Minibinder mutations against a Bacillales Knr4/Smi1-like domain-containing protein

Target sequence: MKLKQLFQNKKVLFTGGVELSEVEKAEKELSVSFPEDYKELLIEYGAISVGSHEISALGVEGDLNVVELTKEEREFAPNNELQEYIVIQNLGIEGLLIVLDSEGNVYEYVNGKFKKIYKDFYSYLKMEICV

Starting binder, 90 residues: GARRRRRELVAERDLVVRSENGPLSPWVADFVQARRARLERRARYRYRRRGAGRVEFPERDVTLRYLGDDSLQVRVRVRYRVTERPRRRR

Modelled complex:
């Protein structure tokens, strides 16, 4: 499994994964298909903490729950522009978010602007989180 | 007299974490600090967007409970005091 190799010898705290049925429920609640590499995280690990980074997932309540986080940020976003994205991380810097689309693209989002930073979630983890 | 509106709110998060590679380490302190700081930054952003003039954090509590070999329950409770900015409408 790709994530296990990536996390090898890293200090990773995790909350524990969920069943696929819970992932499918979250996809329906958010009306977004989750990328396969992100689903791997949700099923095998749940939310993770590595260094100062936290990645939201399922199986927990609050800001580490991707459904709750995404719904909250959708309330603030102008023009319904986050309706086709999921928010996996709130960096806590003036509303800077990390978001995914259904194709697995990773973006920085702030103040109505998207900047694509990686083509998939695994690359984001490898290059930004597990360094 | 008329006073500025103040509200006190509580954010509380309770979660269990496990370590992927070995025992929970001194990283627990860093994890707790980062978690608390994130809740505060998020509250400040949230209420500023809703017109708050000031957001204060008069109380922050963290409870840690080791649940066994490599598991930790973390509860972070942050009390916010939100003071509304005077409105210029009507």
């Amino acid at each position: 499994m790709k994530l296990k190799q990536l996390f090898q010898n890293k200090k990773v705290l995790f909350t524990g994964g969920v069943e696929l049925s819970e992932v499918e429920k979250a996809e329906k609640e958010l009306s977004v298909s989750f990328p396969e590499d992100y689903k791997e995280l949700l099923i095998e690990y749940g939310a993770i903490s590595v260094g100062s980074h936290e990645i939201s997932a399922l199986g927990v309540e609050g800001d580490l729950n991707v459904v709750e986080l995404t719904k909250e940020e959708r309330e603030f976003a102008p023009n319904n522009e986050l309706q086709e994205y999921i928010v996996i991380q709130n960096l806590g810097i003036e509303g800077l978010l990390i978001v995914l689309d259904s194709e697995g693209n990773v973006y920085e989002y702030v103040n109505g602007k998207f900047k694509k930073i990686y083509k998939d979630f695994y690359s984001y983890l490898k290059m930004e989180i597990c360094v | 007299g008329a006073r500025r509106r103040r509200r006190e709110l509580v954010a509380e998060r309770d979660l269990v974490v496990r370590s992927e590679n070995g025992p929970l380490s001194p990283w627990v302190a860093d994890f707790v600090q980062a978690r608390r700081a994130r809740l505060e930054r998020r509250a400040r952003y949230r209420y500023r967007r809703r017109g708050a003039g000031r957001v204060e954090f008069p109380e922050r509590d963290v409870t840690l409970r080791y649940l066994g070999d490599d598991s930790l329950q973390v509860r972070v409770r942050v009390r916010y005091r939100v003071t509304e900015r005077p409105r210029r409408r009507r």

In the starting complex, the binder's first strand and the loop after it lie along target residues Val12 to Phe14. Its first helix runs past target Ser49, Glu54 and Asp63 toward Glu72, Glu75 and Phe76. All structures and binding outcomes here are computed, and none is measured. Each candidate is made by mutating the parent, the best binder so far, and is compared with it.

The mutation p.Ser19Phe changes a loop serine that only grazes target Val12, Leu13 and Phe14. In this variant, the bond with the target is predicted to be weaker than in the parent. The complex cannot be placed with confidence, so the new contacts are unknown. There may be too little room for a ring here. The parent stays.

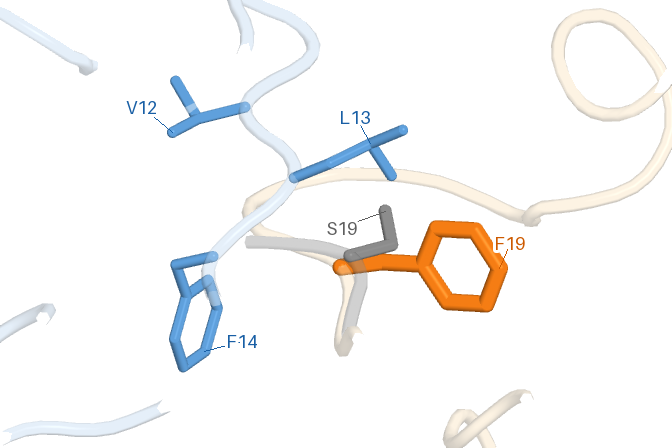
Position 19 under p.Ser19Phe beside target Val12, Leu13 and Phe14, with the old side chain gray, the new one orange and target residues blue. Throughout, dashed lines are the polar contacts of just the one model drawn; some don't hold up in repeat predictions, and the text doesn't count them.

In the helix, p.Arg38Asn replaces an arginine that forms a salt bridge with target Glu54 and a hydrogen bond to the backbone of target Asn90. Under this mutation, computed affinity moves sharply upward. Asn38 hydrogen-bonds to target Glu54 and the Ser52 backbone. Binder Arg42 gains a salt bridge to target Glu54 while losing one to Glu72, and binder Leu15 meets target Val60 and Leu64. A short polar side chain probably fits better here and leaves Arg42 room to reach the acid. This candidate becomes the parent.

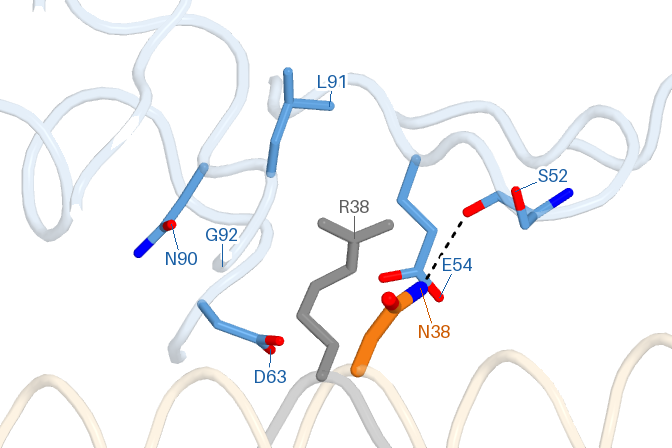
The p.Arg38Asn site with target Ser52, Glu54, Asp63 and Asn90.

Loop residue Leu24 rests on target Leu13, and p.Leu24Ile swaps it for its isomer. As far as predicted binding goes, the mutation is beneficial. Ile24 touches the same leucine, and binder Arg46 now lies against target Glu72. The contacts explain little, though a beta-branched side chain might steady the loop. Ile24 is carried forward.

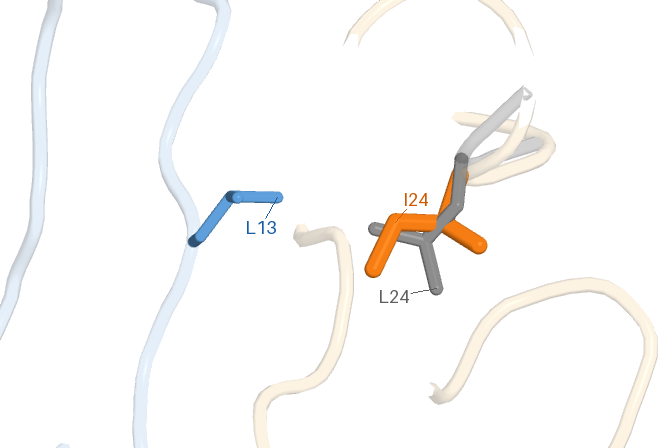
The p.Leu24Ile site with target Leu13.

The p.Phe31Arg/p.Leu39Glu candidate alters a helix phenylalanine that lies against target Leu13 and Ser49, and a leucine that skims target Asp63. It is modelled as a much weaker binder than the parent. Arg31 keeps Leu13 but loses Ser49, and Glu39 has no lasting contact. Putting a charge against a hydrophobic residue could be costly, as could placing an acid near Asp63, but the two effects cannot be separated. Neither mutation is kept.

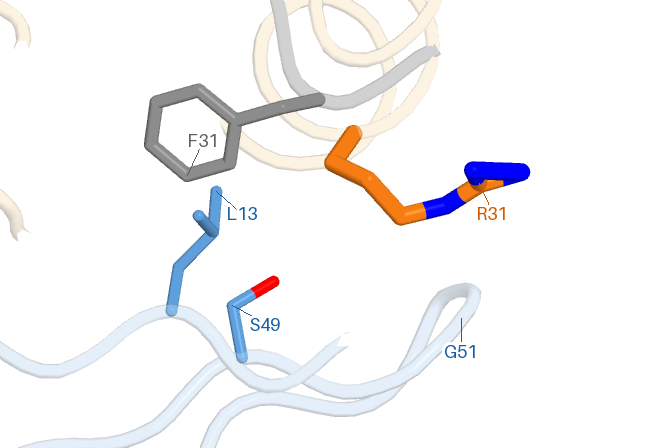
The p.Phe31Arg site with target Leu13, Ser49 and Gly51.

Four mutations come together in p.Glu20Ala/p.Asn21Asp/p.Trp27Leu/p.Gln73Arg. Loop residue Glu20 pairs its backbone with target Val12, touches Phe14 and hydrogen-bonds to target Tyr45. Asn21 bonds to the backbones of target Phe7 and Lys10, helix residue Trp27 leans on target Lys11, and Gln73 makes no regular contact. This variant is expected to surpass the parent in binding. Ala20 gives up the tyrosine but keeps the backbone pairing, Asp21 bonds to the target's Asn9 backbone, and Leu27 reaches both Lys11 and Leu13. Arg73 stays off the interface. Extra hydrophobic cover for target Leu13 may help, although no single mutation can be credited. All four enter the parent.

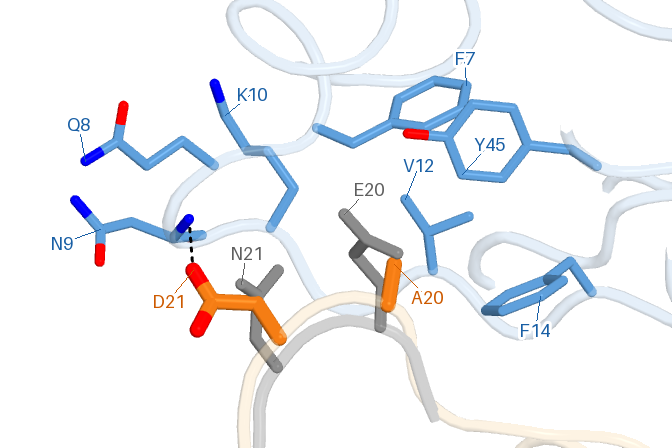
The p.Glu20Ala and p.Asn21Asp sites with target Phe7 to Lys10, Val12, Phe14 and Tyr45.

Helix residue Arg35 forms salt bridges with target Glu54 and Asp63 and lies against Leu64. If p.Arg35Lys is made, binding is likely to be poorer. Lys35 retains only the Glu54 bridge. The charge is the same, so the loss probably reflects arginine's longer reach and broad guanidinium group, which can serve both acids at once. Arg35 stays.

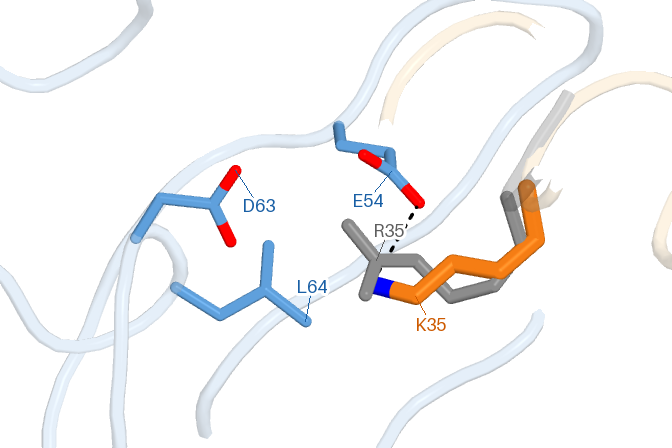
The p.Arg35Lys site with target Glu54, Asp63 and Leu64.

All of p.Asp30Leu/p.Phe31Tyr/p.Arg35Ala/p.Arg50Asp falls in the helix. Asp30 has no stable contact, Phe31 meets target Leu13 and Ser49, and Arg35 spans target Glu54 and Asp63. Arg50 bridges to target Glu72 and Glu75 and rests on Phe76. The predicted bond with the target is weaker than the parent's. Leu30 makes no contact either, and Tyr31 keeps the phenylalanine's partners, but Ala35 and Asp50 form no salt bridges. Removing positive charge opposite acidic patches is the likely cost, even though binder Arg13 picks up target Glu54. The candidate is dropped.

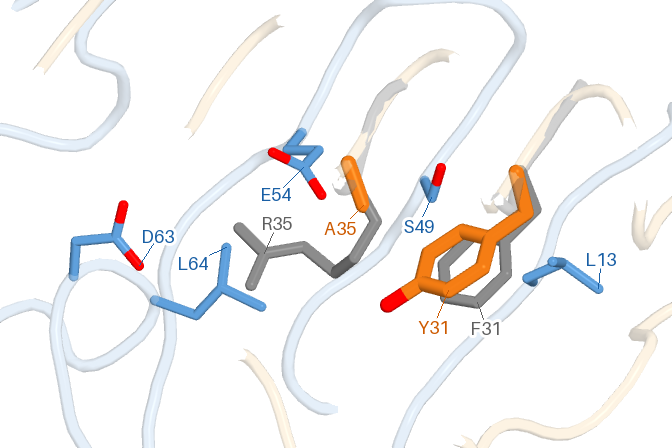
The p.Phe31Tyr and p.Arg35Ala sites with target Leu13, Ser49, Glu54, Asp63 and Leu64.

In p.Asp21Thr/p.Arg42Lys, the outgoing aspartate bonds to the target's Asn9 backbone, while the helix arginine bridges target Glu54 and Asp63 and bonds to the Asn90 backbone. Computed affinity scarcely moves. Thr21 touches target Gln8 and bonds to the Lys10 backbone instead. Lys42 loses the Asn90 hydrogen bond but keeps both salt bridges, which may be why lysine is tolerated here. The parent is unchanged.

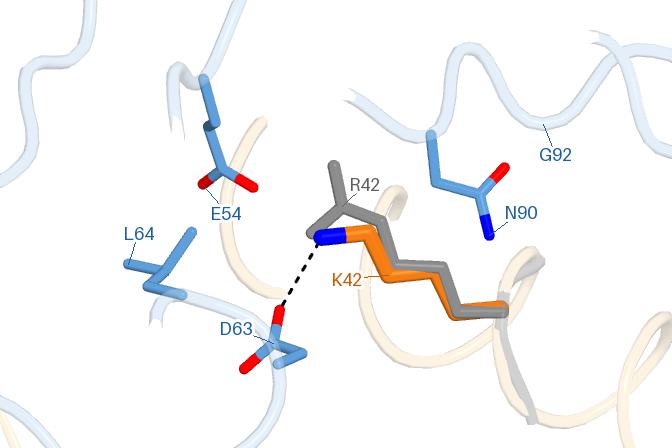
The p.Arg42Lys site with target Glu54, Asp63 and Asn90.

The binder's Tyr45, further along the helix, lies over target Glu94 and Gly95. For predicted binding, p.Tyr45Trp is neutral. Tryptophan covers the same loop residues, while binder Arg49 loses a salt bridge to target Glu72. The larger ring seems to find nothing more to hold, and Tyr45 is retained.

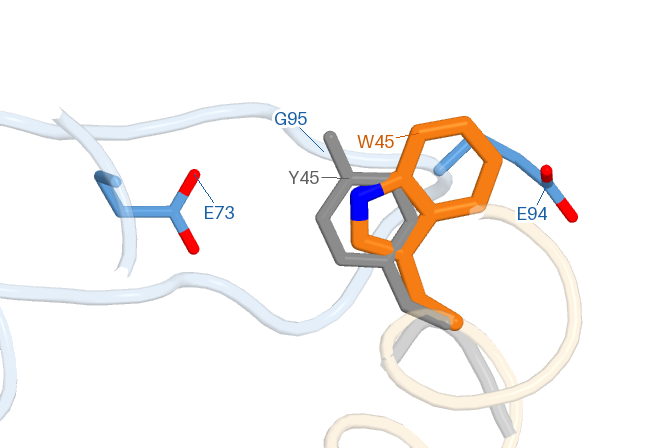
The p.Tyr45Trp site with target Glu73, Glu94 and Gly95.

The p.Arg18Gln candidate changes a strand residue that touches target Phe14 and pairs with it backbone to backbone. It is modelled as neither stronger nor weaker than the parent. Gln18 preserves both interactions, and binder Val17 now also touches Phe14. Strand pairing uses main-chain atoms, so the charge appears dispensable. The mutation is not adopted.

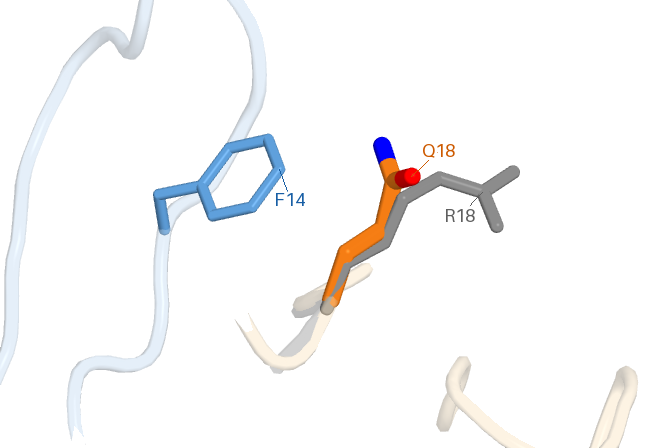
The p.Arg18Gln site with target Phe14.

With p.Arg42Lys/p.Tyr45Asp, the binder trades the arginine that engages target Glu54, Asp63 and Asn90, and the ring over target Glu94 and Gly95. The variant is expected to roughly equal the parent in binding. Lys42 again holds both acids, and Asp45 hydrogen-bonds to the backbones of Glu94 and Gly95. Binder Arg41 gains a bond to the target's Leu91 backbone, while Arg49 and Arg50 lose bridges to target Glu72 and Glu75, respectively. Gains and losses may cancel. The parent stands.

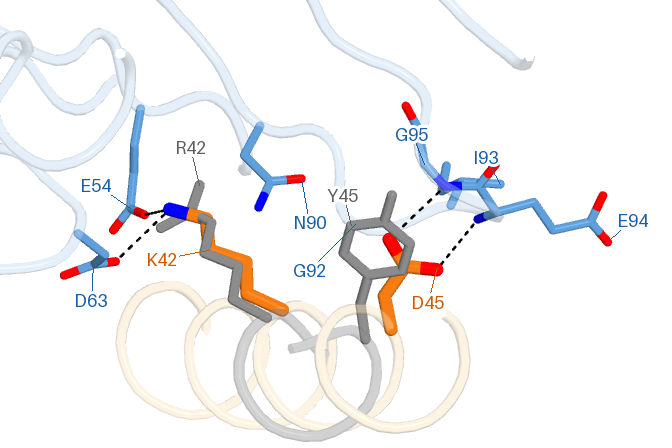
The p.Arg42Lys and p.Tyr45Asp sites with target Glu54, Asp63, Asn90 and Gly92 to Gly95.

Both arginines changed by p.Arg35Lys/p.Arg42Ala form salt bridges with target Glu54 and Asp63. With these mutations, binding is likely to be poorer. Lys35 reaches only Glu54 and Ala42 loses touch with the target, so neither bridges to Asp63. Since p.Arg35Lys alone already lowers predicted binding, the cost of the alanine is unclear. Both arginines remain.

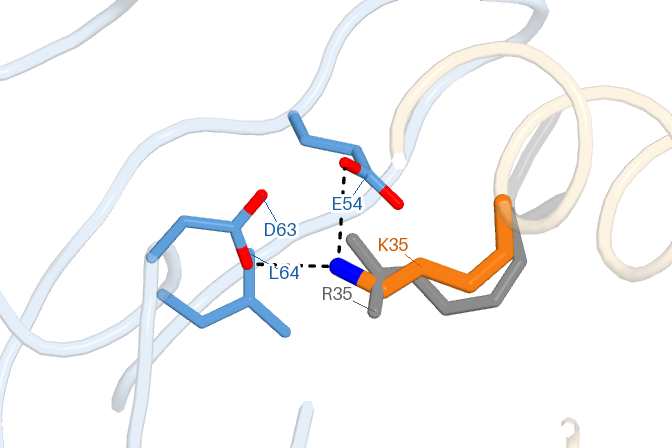
The p.Arg35Lys site with target Glu54, Asp63 and Leu64.

The p.Arg4Leu/p.Ala34Asp candidate changes a loop arginine away from the interface and a helix alanine that brushes target Gly51, Ser52 and Glu54. Its predicted bond with the target is about as strong as the parent's. Leu4 remains out of contact, and Asp34 sits against Gly51 and Ser52. Binder Arg35 loses its bridge to target Asp63, but binder Arg13 gains target Glu54 and Leu64, which may compensate. Neither mutation is carried forward.

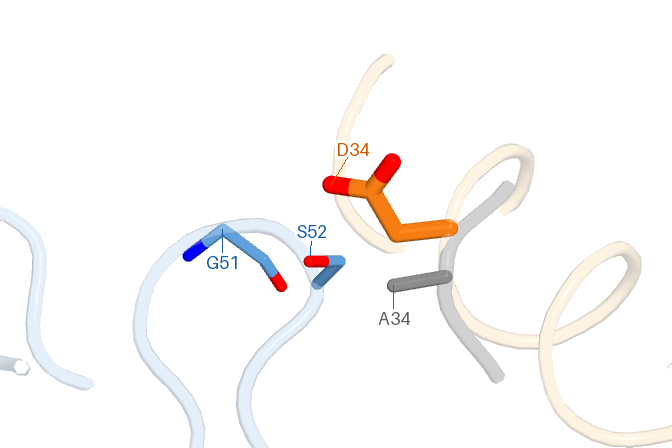
The p.Ala34Asp site with target Gly51 and Ser52.

Strand residue Val17 touches target Leu13. Under p.Val17Tyr, modelled affinity stays essentially level. The ring extends along target Leu13, Phe14 and Thr15, but a wider footprint evidently need not mean tighter predicted binding. The parent keeps its valine.

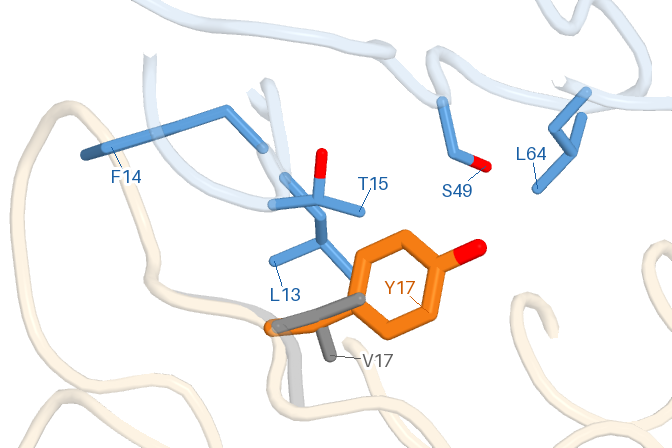
The p.Val17Tyr site with target Leu13, Phe14 and Thr15.

Next door, p.Arg18Phe replaces the arginine whose backbone pairs with target Phe14. Its computed effect on binding is neutral. Phe18 keeps the pairing and adds contact with target Thr15, while binder Val17 loses target Leu13. Arginine, glutamine and phenylalanine all fare alike, which suggests that the backbone does the work here. Arg18 stays.

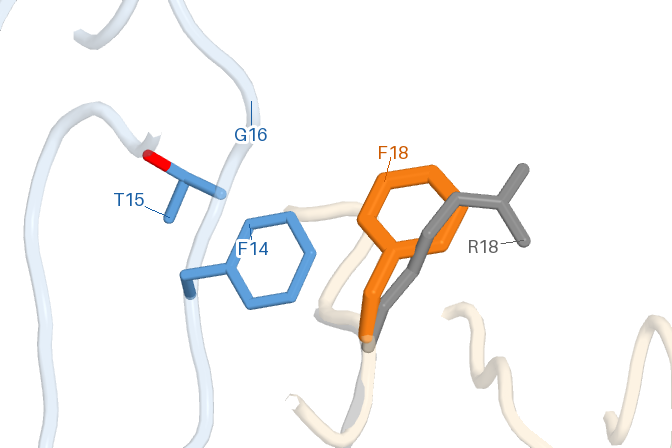
The p.Arg18Phe site with target Phe14, Thr15 and Gly16.

On its own, p.Phe31Tyr adds a hydroxyl to the ring that meets target Leu13 and Ser49. The variant is predicted to be neither the stronger nor the weaker binder. Tyr31 has the same partners, and its hydroxyl gains no hydrogen bond to the target. This points to the other mutations as the cause of the loss in the earlier candidate containing Tyr31. Phe31 is retained.

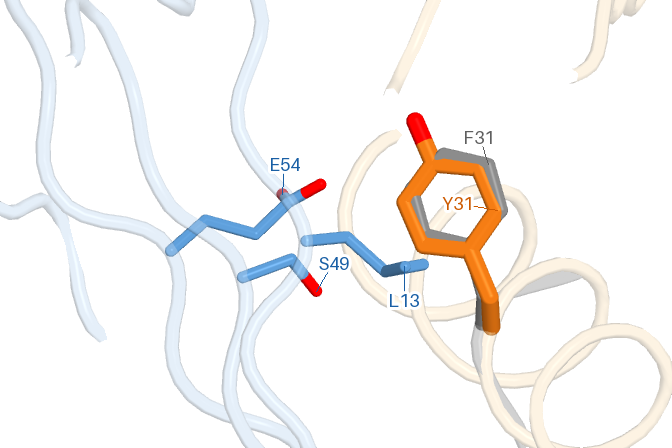
The p.Phe31Tyr site with target Leu13, Ser49 and Glu54.

In p.Arg13Leu/p.Leu39Asn, the outgoing strand arginine only skims target Glu61, Gly62 and Asp63, and the helix leucine just reaches Asp63. This variant is expected to surpass the parent in binding. The new leucine grazes Glu61, Asn39 grazes Asp63, and binder Leu15 loses target Val60. These contacts do not explain the gain, and neither mutation is isolated. The candidate becomes the parent.

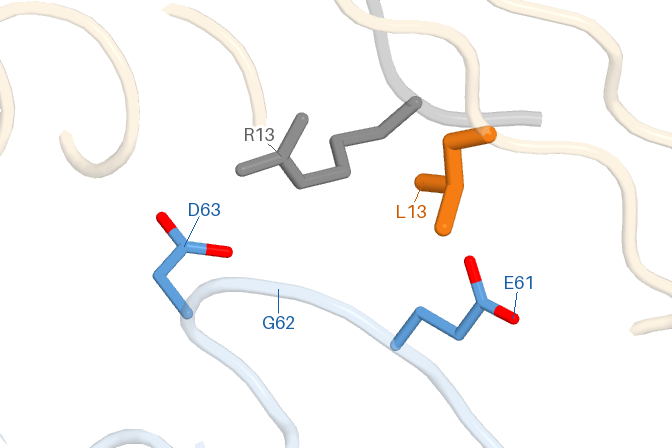
The p.Arg13Leu site with target Glu61, Gly62 and Asp63.

That candidate is the best design overall, carrying p.Arg13Leu/p.Glu20Ala/p.Asn21Asp/p.Leu24Ile/p.Trp27Leu/p.Arg38Asn/p.Leu39Asn/p.Gln73Arg. It is predicted to bind far better than the starting binder, with a confidently modelled interface.

Final binder sequence: GARRRRRELVAELDLVVRSADGPISPLVADFVQARRANNERRARYRYRRRGAGRVEFPERDVTLRYLGDDSLRVRVRVRYRVTERPRRRR

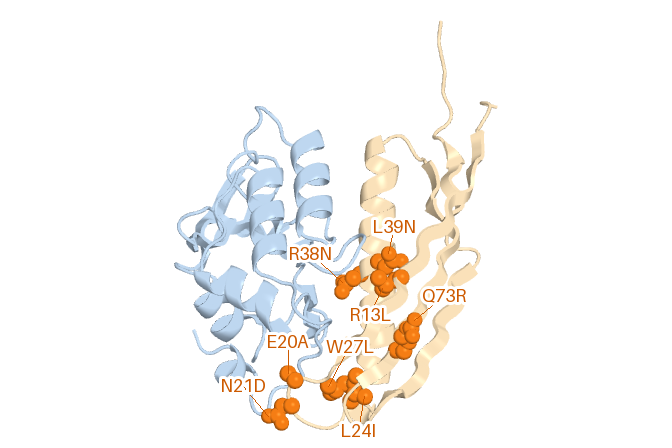
The whole final complex, with the target pale blue, the binder pale orange and side chains that differ from the start shown as orange spheres.

Against this target, the predictions favor backbone pairing of binder positions 18 and 20 with target Phe14 and Val12, with latitude in the side chain at 18 and a serine rather than a bulky ring at 19. Target Leu13 is best served by hydrophobic neighbors: valine or tyrosine at binder position 17, isoleucine at 24, leucine at 27, and phenylalanine or tyrosine at 31.

Around target Glu54 and Asp63, the predictions favor arginine at binder position 35, arginine or lysine at 42, and asparagine at 38, the largest gain traced to a single mutation. Binder arginines 46, 49 and 50 meet the acidic helix around target Glu72 to Phe76, though none is tested alone. Larger rings at 17, 18 or 45 bring no predicted gain. Shortening Arg35 is best avoided. So, with less certainty because they appear only in combinations, are a charge at 31 and acids at 39 or 50, near the target's own acidic residues.